Target, an ABM domain-containing protein from Comamonadaceae: MRAVMVRYRVKPEMAAENERLVRAVYAELQAVKPAGLSYQTHKLADGVSFVHVAMYGDGVLESPLPGLTAFKAFTADIKARCDELPVTQELQPIGFFSSLS

Starting nanobody, numbered sequentially: QVQLQESGGGLVQAGGSLRLSCAVSGSTDNILSMDWYRQAPGKQRELVASLYSNGNTDYADSVKGRFTITRDNAKNTVYLQMNSLKPEDTAVYYCHAFTLIDDYPPGFRQYWGQGTQVTVSS

Computed backbone of the complex, before any changes:
Amino acid sequence: MRAVMVRYRVKPEMAAENERLVRAVYAELQAVKPAGLSYQTHKLADGVSFVHVAMYGDGVLESPLPGLTAFKAFTADIKARCDELPVTQELQPIGFFSSLS
Amino acid sequence: QVQLQESGGGLVQAGGSLRLSCAVSGSTDNILSMDWYRQAPGKQRELVASLYSNGNTDYADSVKGRFTITRDNAKNTVYLQMNSLKPEDTAVYYCHAFTLIDDYPPGFRQYWGQGTQVTVSS
């Protein structure tokens, strides 16, 4: 099992656009329902910082995210939207629990 | 991995021109943008110019109309043409690559060159 996180900060005038692009990724994920992925995105209280966490199950050999049309759209211009660029950090999974629907 | 090597820095008189080069090697297919940053003594590193994979460019206000970022795909080289140089342009200039590695797991990564000194005399 592998996990990554990324945190970045967007320009204030780009926050709504960044969120729109992220929501399109989640709409595509809901339609495609790729196996072996846990994915979540949060906007911090400052309204301009975002955190993404991805977790991949055992036996997954490649991420489904790069193949999504909405993910390509989200990443294509992300640098132009940012005051602080994303840098991905690999995590060591210690635990996972969810009872949300 | 992406490796970046700058060249072309030096001493130039105010009003003069200089072209910086950045040789790009390694896994170049995942580059989202190639960028130039600069850092003057005692100041924070600042973005100067960006060239995105779709061909769009962006420039800091302080260099618009004077600096041009271009790419020669055959040579895997990115250039920063600097015209009408001012003493305020004196800095170490860094080549930078912003990437989304389509490996497993995928990730955003940044790569930096070693920097090249540009000194503009008045």

The site spanned the target's helical stretch from Phe71 to Ala80, strand residues including Arg2, Val4 and Thr88, and loops bearing Glu62 and Pro86. The nanobody's CDR1 and CDR2 gathered around target Lys79, while CDR3 reached across the strands and loops. All structures and binding effects described here were computational predictions, not experimental measurements. Each mutant was compared with the reference, the best design up to that point.

## Mutant 1

The binder edits p.Ser53Gly/p.Gln110Glu were favored by the calculation and became the reference. Position 53 in CDR2 had no lasting contact before or after, and position 110 in CDR3 still only grazed target Leu85. Any benefit may have been indirect: binder Leu100 gained contact with target Pro66, and binder Asp102 formed a backbone hydrogen bond with target Ser63, though it also neared the like-charged Glu62.

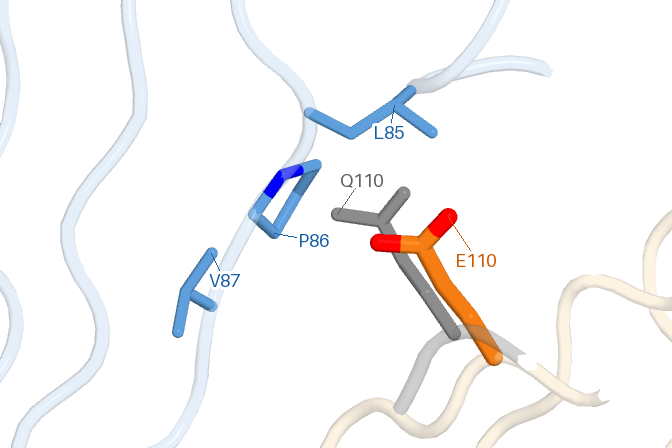
Edit p.Gln110Glu beside target Leu85, Pro86 and Val87, with the old side chain gray, the new one orange and target residues blue. Each close-up shows one of several predicted models, with close polar atoms joined by dashes; the text goes by what most predictions agree on, which may be fewer bonds.

## Mutant 2

With p.Asp29Ile/p.Asp103Arg/p.Tyr104Arg, the design came out ahead in the prediction, and all three edits were kept. In CDR3, Asp103 had sat near the like-charged target Glu62, whereas Arg103 formed a salt bridge with it. That reversal plausibly outweighed the loss of binder Tyr104's contacts with target Arg2, Ala3, Tyr56 and Glu90, which Arg104 did not replace. Binder position 29 stayed off the interface.

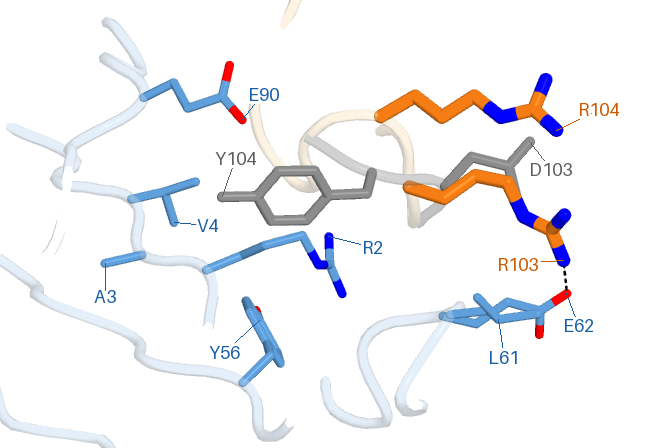
Edits p.Asp103Arg/p.Tyr104Arg with target Arg2, Tyr56, Glu62 and Glu90.

## Mutant 3

The calculation disfavored p.Leu32Asn/p.Tyr52Leu/p.Leu100Ile, leaving mutant 2 as the reference. Binder Leu100 had rested against target Pro66, Phe71 and Thr75, but the β-branched isoleucine reached only Thr75. Binder Leu52 met target Asp77 instead of Lys79 and Ala80, and Asn32 in CDR1 traded packing against target Thr75 for a hydrogen bond to its backbone. Reduced nonpolar contact was a likely cost.

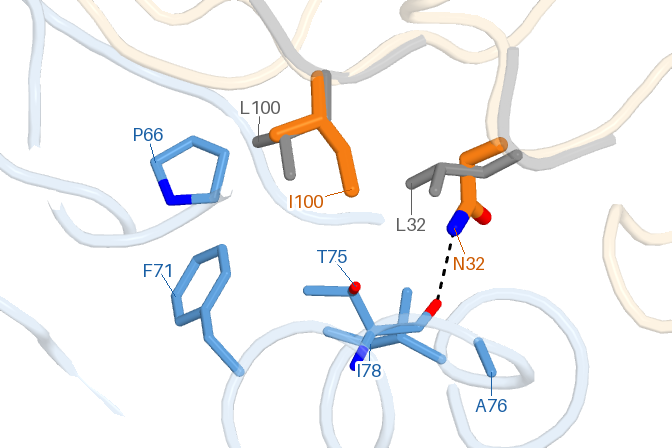
Edits p.Leu32Asn/p.Leu100Ile with target Pro66, Phe71 and Thr75.

## Mutant 4

The set p.Leu32Glu/p.Leu100Ala/p.Pro105Arg came out far behind in the prediction and was dropped. Binder Glu32 hydrogen-bonded to target Thr75, but the short Ala100 lost target Pro66 and Phe71, and Arg105 gave up the proline's contacts with target Val4 and Glu90. Binder Asp35, Leu47 and Leu98's predecessor, Phe98, also separated from target Lys79. The new polar bonding apparently could not offset such widespread loss of packing.

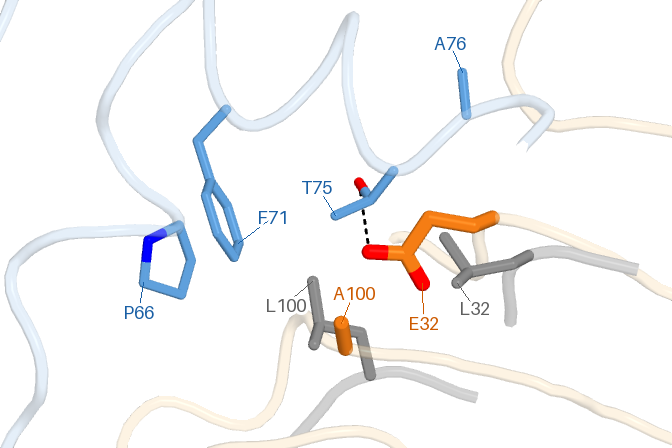
Edits p.Leu32Glu/p.Leu100Ala with target Pro66, Phe71, Thr75 and Ala76.

## Mutant 5

The edits p.Tyr52Gln/p.Phe108Val/p.Glu110Val were strongly disfavored by the calculation and discarded. No reliable binding arrangement emerged, so only the former contacts offered clues. Binder Phe108 had bridged target Val6, Thr75, Ile78 and Pro86, a span probably too wide for valine, and binder Tyr52 had covered target Lys79 and Ala80. Losing either ring seemed more consequential than changing the peripheral Glu110.

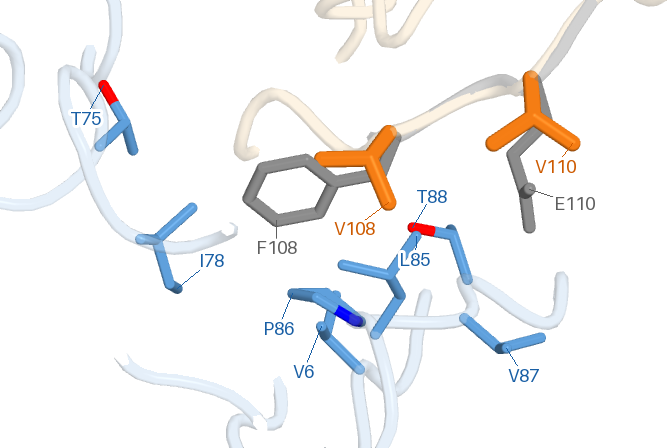
Edits p.Phe108Val/p.Glu110Val overlaid on the reference pose, with target Val6, Ile78, Leu85 and Pro86.

## Mutant 6

The prediction put p.Asn54Ser/p.Phe98Leu/p.Phe108Tyr ahead, making it the reference. Binder Asn54 had no stable partner, but Ser54 hydrogen-bonded to target Asp77, as did the neighboring binder Asn56. Tyr108 preserved the phenylalanine's contacts, including a backbone hydrogen bond to target Thr88. Leu98 retained target Pro86 but lost Ile78, Lys79 and Leu85. The hydrogen-bond donors now facing the Asp77 carboxylate offered the simplest explanation.

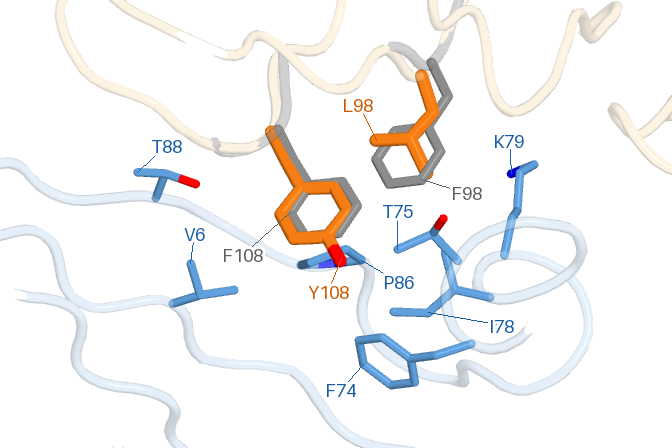
Edits p.Phe98Leu/p.Phe108Tyr with target Val6, Ile78, Lys79, Pro86 and Thr88.

## Mutant 7

The combination p.Asp35Leu/p.Asn56Ser/p.Leu100Ile fell far behind in the prediction and was not kept. The complex could not be modelled with confidence. The edits removed the binder's acid beside target Lys79, shortened a donor to target Asp77, and reshaped the side chain against target Pro66 and Phe71. Mutant 3 had held a pose with Ile100, which suggested that the other edits contributed.

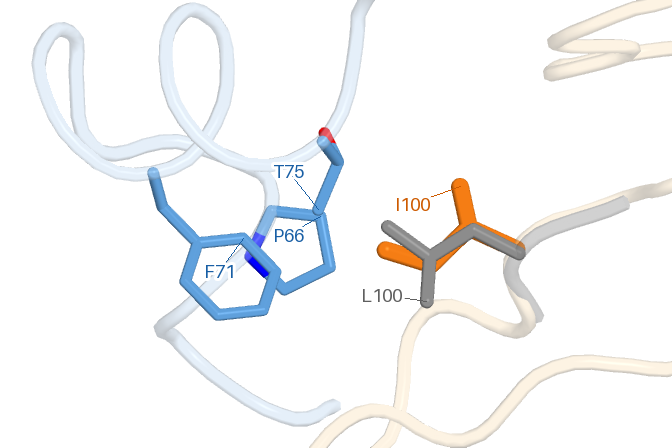
Edit p.Leu100Ile overlaid on the reference pose, with target Pro66, Phe71 and Thr75.

## Mutant 8

For p.Met34Leu/p.Ile101Val/p.Pro105Thr, the prediction was essentially level, so mutant 6 remained the reference. Binder positions 34 and 101 did not engage the target with either side chain. Thr105 kept the proline's contact with target Glu90 but lost Val4, while binder Arg104 gained a backbone hydrogen bond to target Arg2. These conservative changes may have been individually harmless or may have cancelled out.

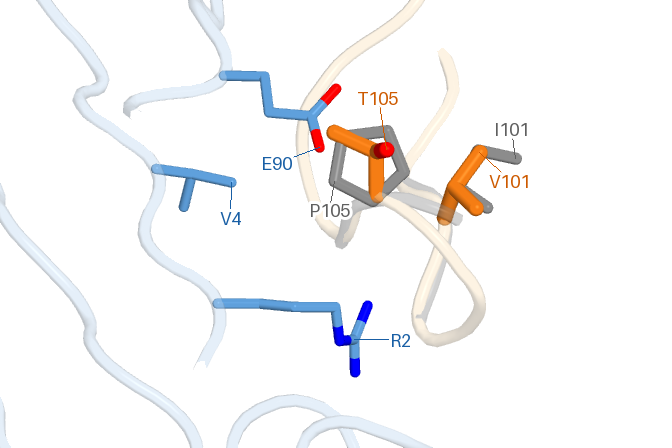
Edits p.Ile101Val/p.Pro105Thr with target Arg2, Val4 and Glu90.

## Mutant 9

The edits p.Leu98Phe/p.Gly107Ser/p.Tyr108Phe were disfavored by the calculation and set aside. Binder Phe98 regained target Lys79 and Leu85, and Ser107 lay against target Thr88, which glycine had only brushed. However, Phe108 lacked the tyrosine's contact with target Thr75, and binder Leu100 lost Pro66. The contacts did not clearly explain the decline, but two edits reversed parts of mutant 6, suggesting that its gain may have involved more than Ser54.

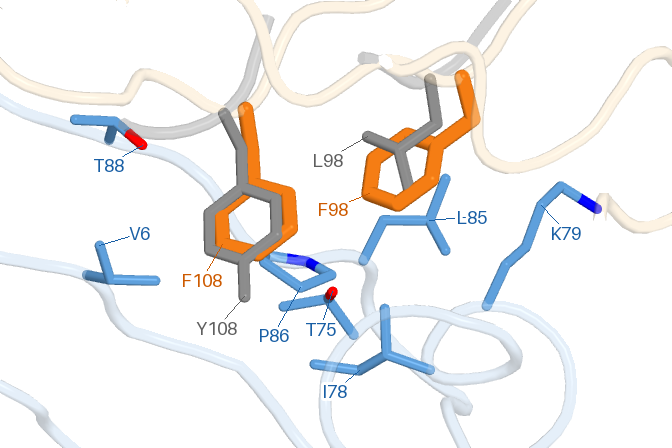
Edits p.Leu98Phe/p.Tyr108Phe with target Thr75, Lys79, Leu85 and Pro86.

## Mutant 10

The calculation strongly disfavored p.Asp35Thr/p.Leu100Phe, and neither edit was retained. The nanobody had no dependable placement on the target. Threonine removed the negative charge next to target Lys79, while phenylalanine may have been too bulky where leucine had met target Pro66, Phe71 and Thr75. As in mutant 7, binder positions 35 and 100 changed together, so their effects could not be separated.

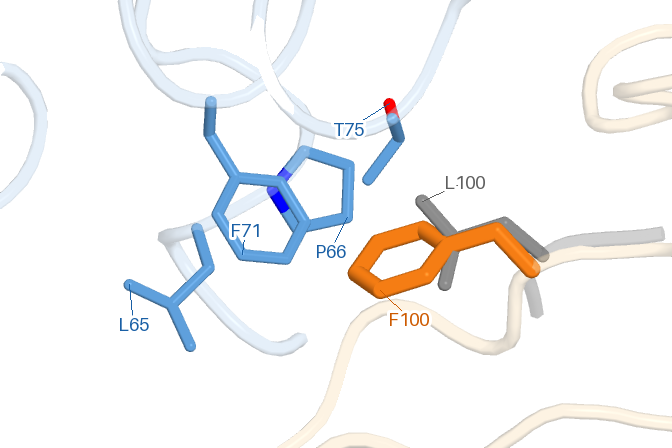
Edit p.Leu100Phe overlaid on the reference pose, with target Leu65, Pro66, Phe71 and Thr75.

## Mutant 11

The design carrying p.Tyr52Arg/p.Leu100Ile/p.Arg103Glu came out behind in the prediction, and mutant 6 stood. Binder Arg52 formed a salt bridge with target Asp77 but lost the tyrosine's contact with Lys79. Glu103 forfeited the salt bridge to target Glu62, as expected between two acids, and Ile100 touched only target Phe71. The losses along CDR3 probably exceeded any gain in CDR2.

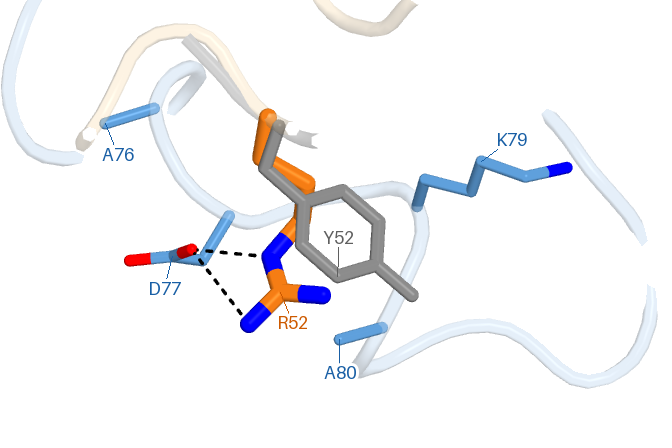
Edit p.Tyr52Arg with target Asp77, Lys79 and Ala80.

## Mutant 12

The calculation favored p.Thr28Ile/p.Pro105Thr/p.Gly107Ala, which became the reference. Binder Thr105 kept target Val4, exchanged Glu90 for Tyr56, and hydrogen-bonded to Arg2. The methyl group of Ala107 settled against target Thr88, while Ile28 remained off the interface. Binder Ile29 reached target Pro66 and binder Asp35 formed a salt bridge with Lys79, although Leu100 largely withdrew. Because Thr105 had brought no net gain in mutant 8, any benefit from it probably depended on the accompanying edits.

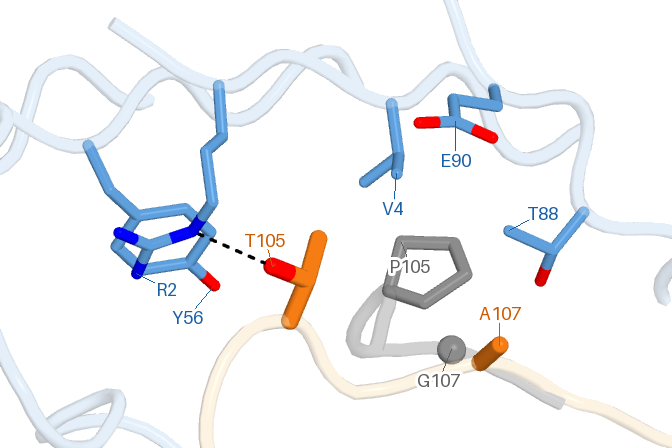
Edits p.Pro105Thr/p.Gly107Ala with target Arg2, Val4, Tyr56 and Thr88.

## Mutant 13

The prediction placed p.Gly53Ser/p.Arg103Asp/p.Arg104Phe behind, and it was not adopted. Binder Phe104 relieved a like-charge pairing with target Arg2 and added contacts with Leu61 and Ser63. Asp103, however, put an acid back beside target Glu62, a likely penalty even though Arg103 had shown no salt bridge in this reference. Ser53 still hydrogen-bonded to the backbone of target Ala76, but binder Tyr52 and Ser54 each lost an interaction with Asp77.

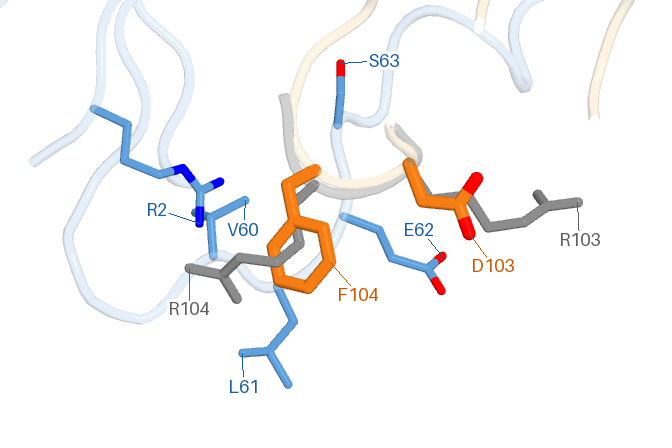
Edits p.Arg103Asp/p.Arg104Phe with target Arg2, Leu61, Glu62 and Ser63.

## Mutant 14

The edits p.Ser54Val/p.Leu98Lys/p.Arg103Tyr came out far behind in the prediction and were dropped. No trustworthy complex was obtained. Valine lacked the hydroxyl through which binder Ser54 had bonded to target Asp77, and tyrosine removed the positive charge beside target Glu62. Lysine introduced a positive charge where binder Leu98 had lain against target Lys79 and Pro86. Any of these could have contributed.

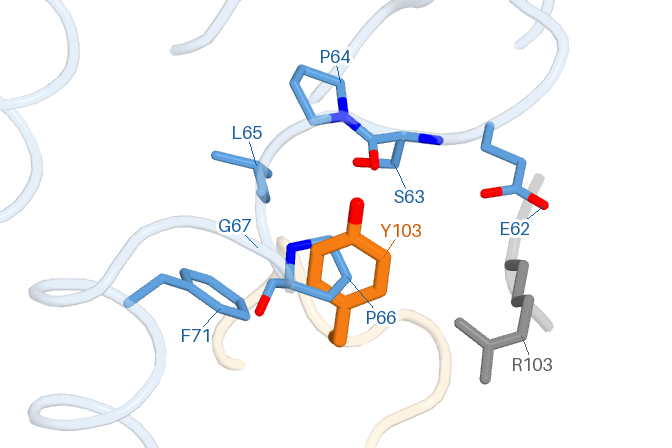
Edit p.Arg103Tyr overlaid on the reference pose, with target Glu62, Ser63 and Pro66.

## Mutant 15

The set p.Asn56His/p.Leu100Tyr/p.Pro106Lys was heavily disfavored by the calculation, so mutant 12 stayed in place. The predicted docking was too uncertain to assign contacts. Binder Pro106 had nestled against target Ser63 and Pro66 and probably stiffened CDR3, a role that lysine would fill poorly. Histidine may have disturbed the hydrogen bond from binder Asn56 to target Asp77. Leu100 had only skimmed the target, but a ring there might still have crowded the loop.

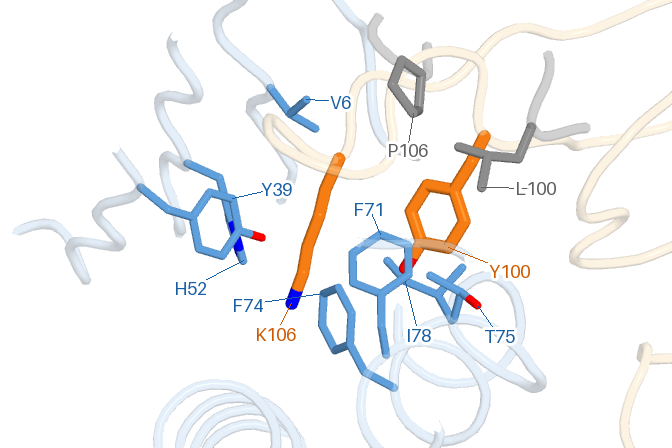
Edits p.Leu100Tyr/p.Pro106Lys overlaid on the reference pose, with target Val6, Phe71, Phe74 and Ile78.

## Mutant 16

With p.Asp35Asn/p.Gly53Asn/p.Ser54Asp, the design finished far behind in the prediction and was discarded. Its orientation on the target was unresolved. Asparagine kept the size of binder Asp35 but not the charge needed for its salt bridge with target Lys79. Asn53 added bulk where glycine had made a backbone hydrogen bond with target Ala76, and Asp54 would be expected to repel target Asp77.

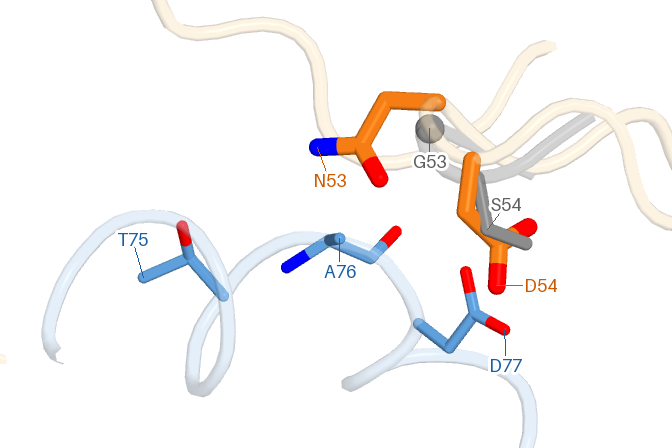
Edits p.Gly53Asn/p.Ser54Asp overlaid on the reference pose, with target Thr75, Ala76 and Asp77.

## The best design and the target's preferences

Mutant 12 was the best design, combining the edits of mutants 1, 2, 6 and 12. It came out far ahead of the start in the prediction, with a confidently modelled interface.

Final sequence: QVQLQESGGGLVQAGGSLRLSCAVSGSIINILSMDWYRQAPGKQRELVASLYGSGNTDYADSVKGRFTITRDNAKNTVYLQMNSLKPEDTAVYYCHALTLIDRRTPAYREYWGQGTQVTVSS

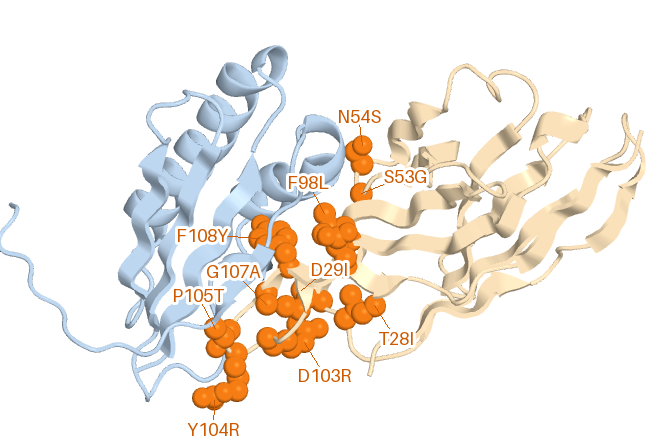
The whole final complex, with the target pale blue, the binder pale orange and side chains that differ from the start as orange spheres.

No edit was tested alone, so the preferences were inferred from combinations. Around the target's helix, the predictions favored an acid at binder position 35 for target Lys79, with binder Tyr52 covering Lys79 and Ala80. They also favored glycine at 53 against target Ala76, and the small donors Ser54 and Asn56 facing target Asp77.

In CDR3, the predictions favored arginine at 103 beside target Glu62 and an aromatic ring at 108, preferably tyrosine, across target Val6, Thr75 and Pro86. Compact residues at 105 to 107 suited target Val4, Pro66 and Thr88, and leucine suited binder position 98. Every mutant that replaced binder Leu100 fell behind, although its final contacts were too slight to explain why.

The calculation disfavored designs that neutralized binder Asp35, removed the ring at 52 or 108, placed acids opposite target Glu62 or Asp77, or put long basic side chains at binder positions 98, 105 or 106.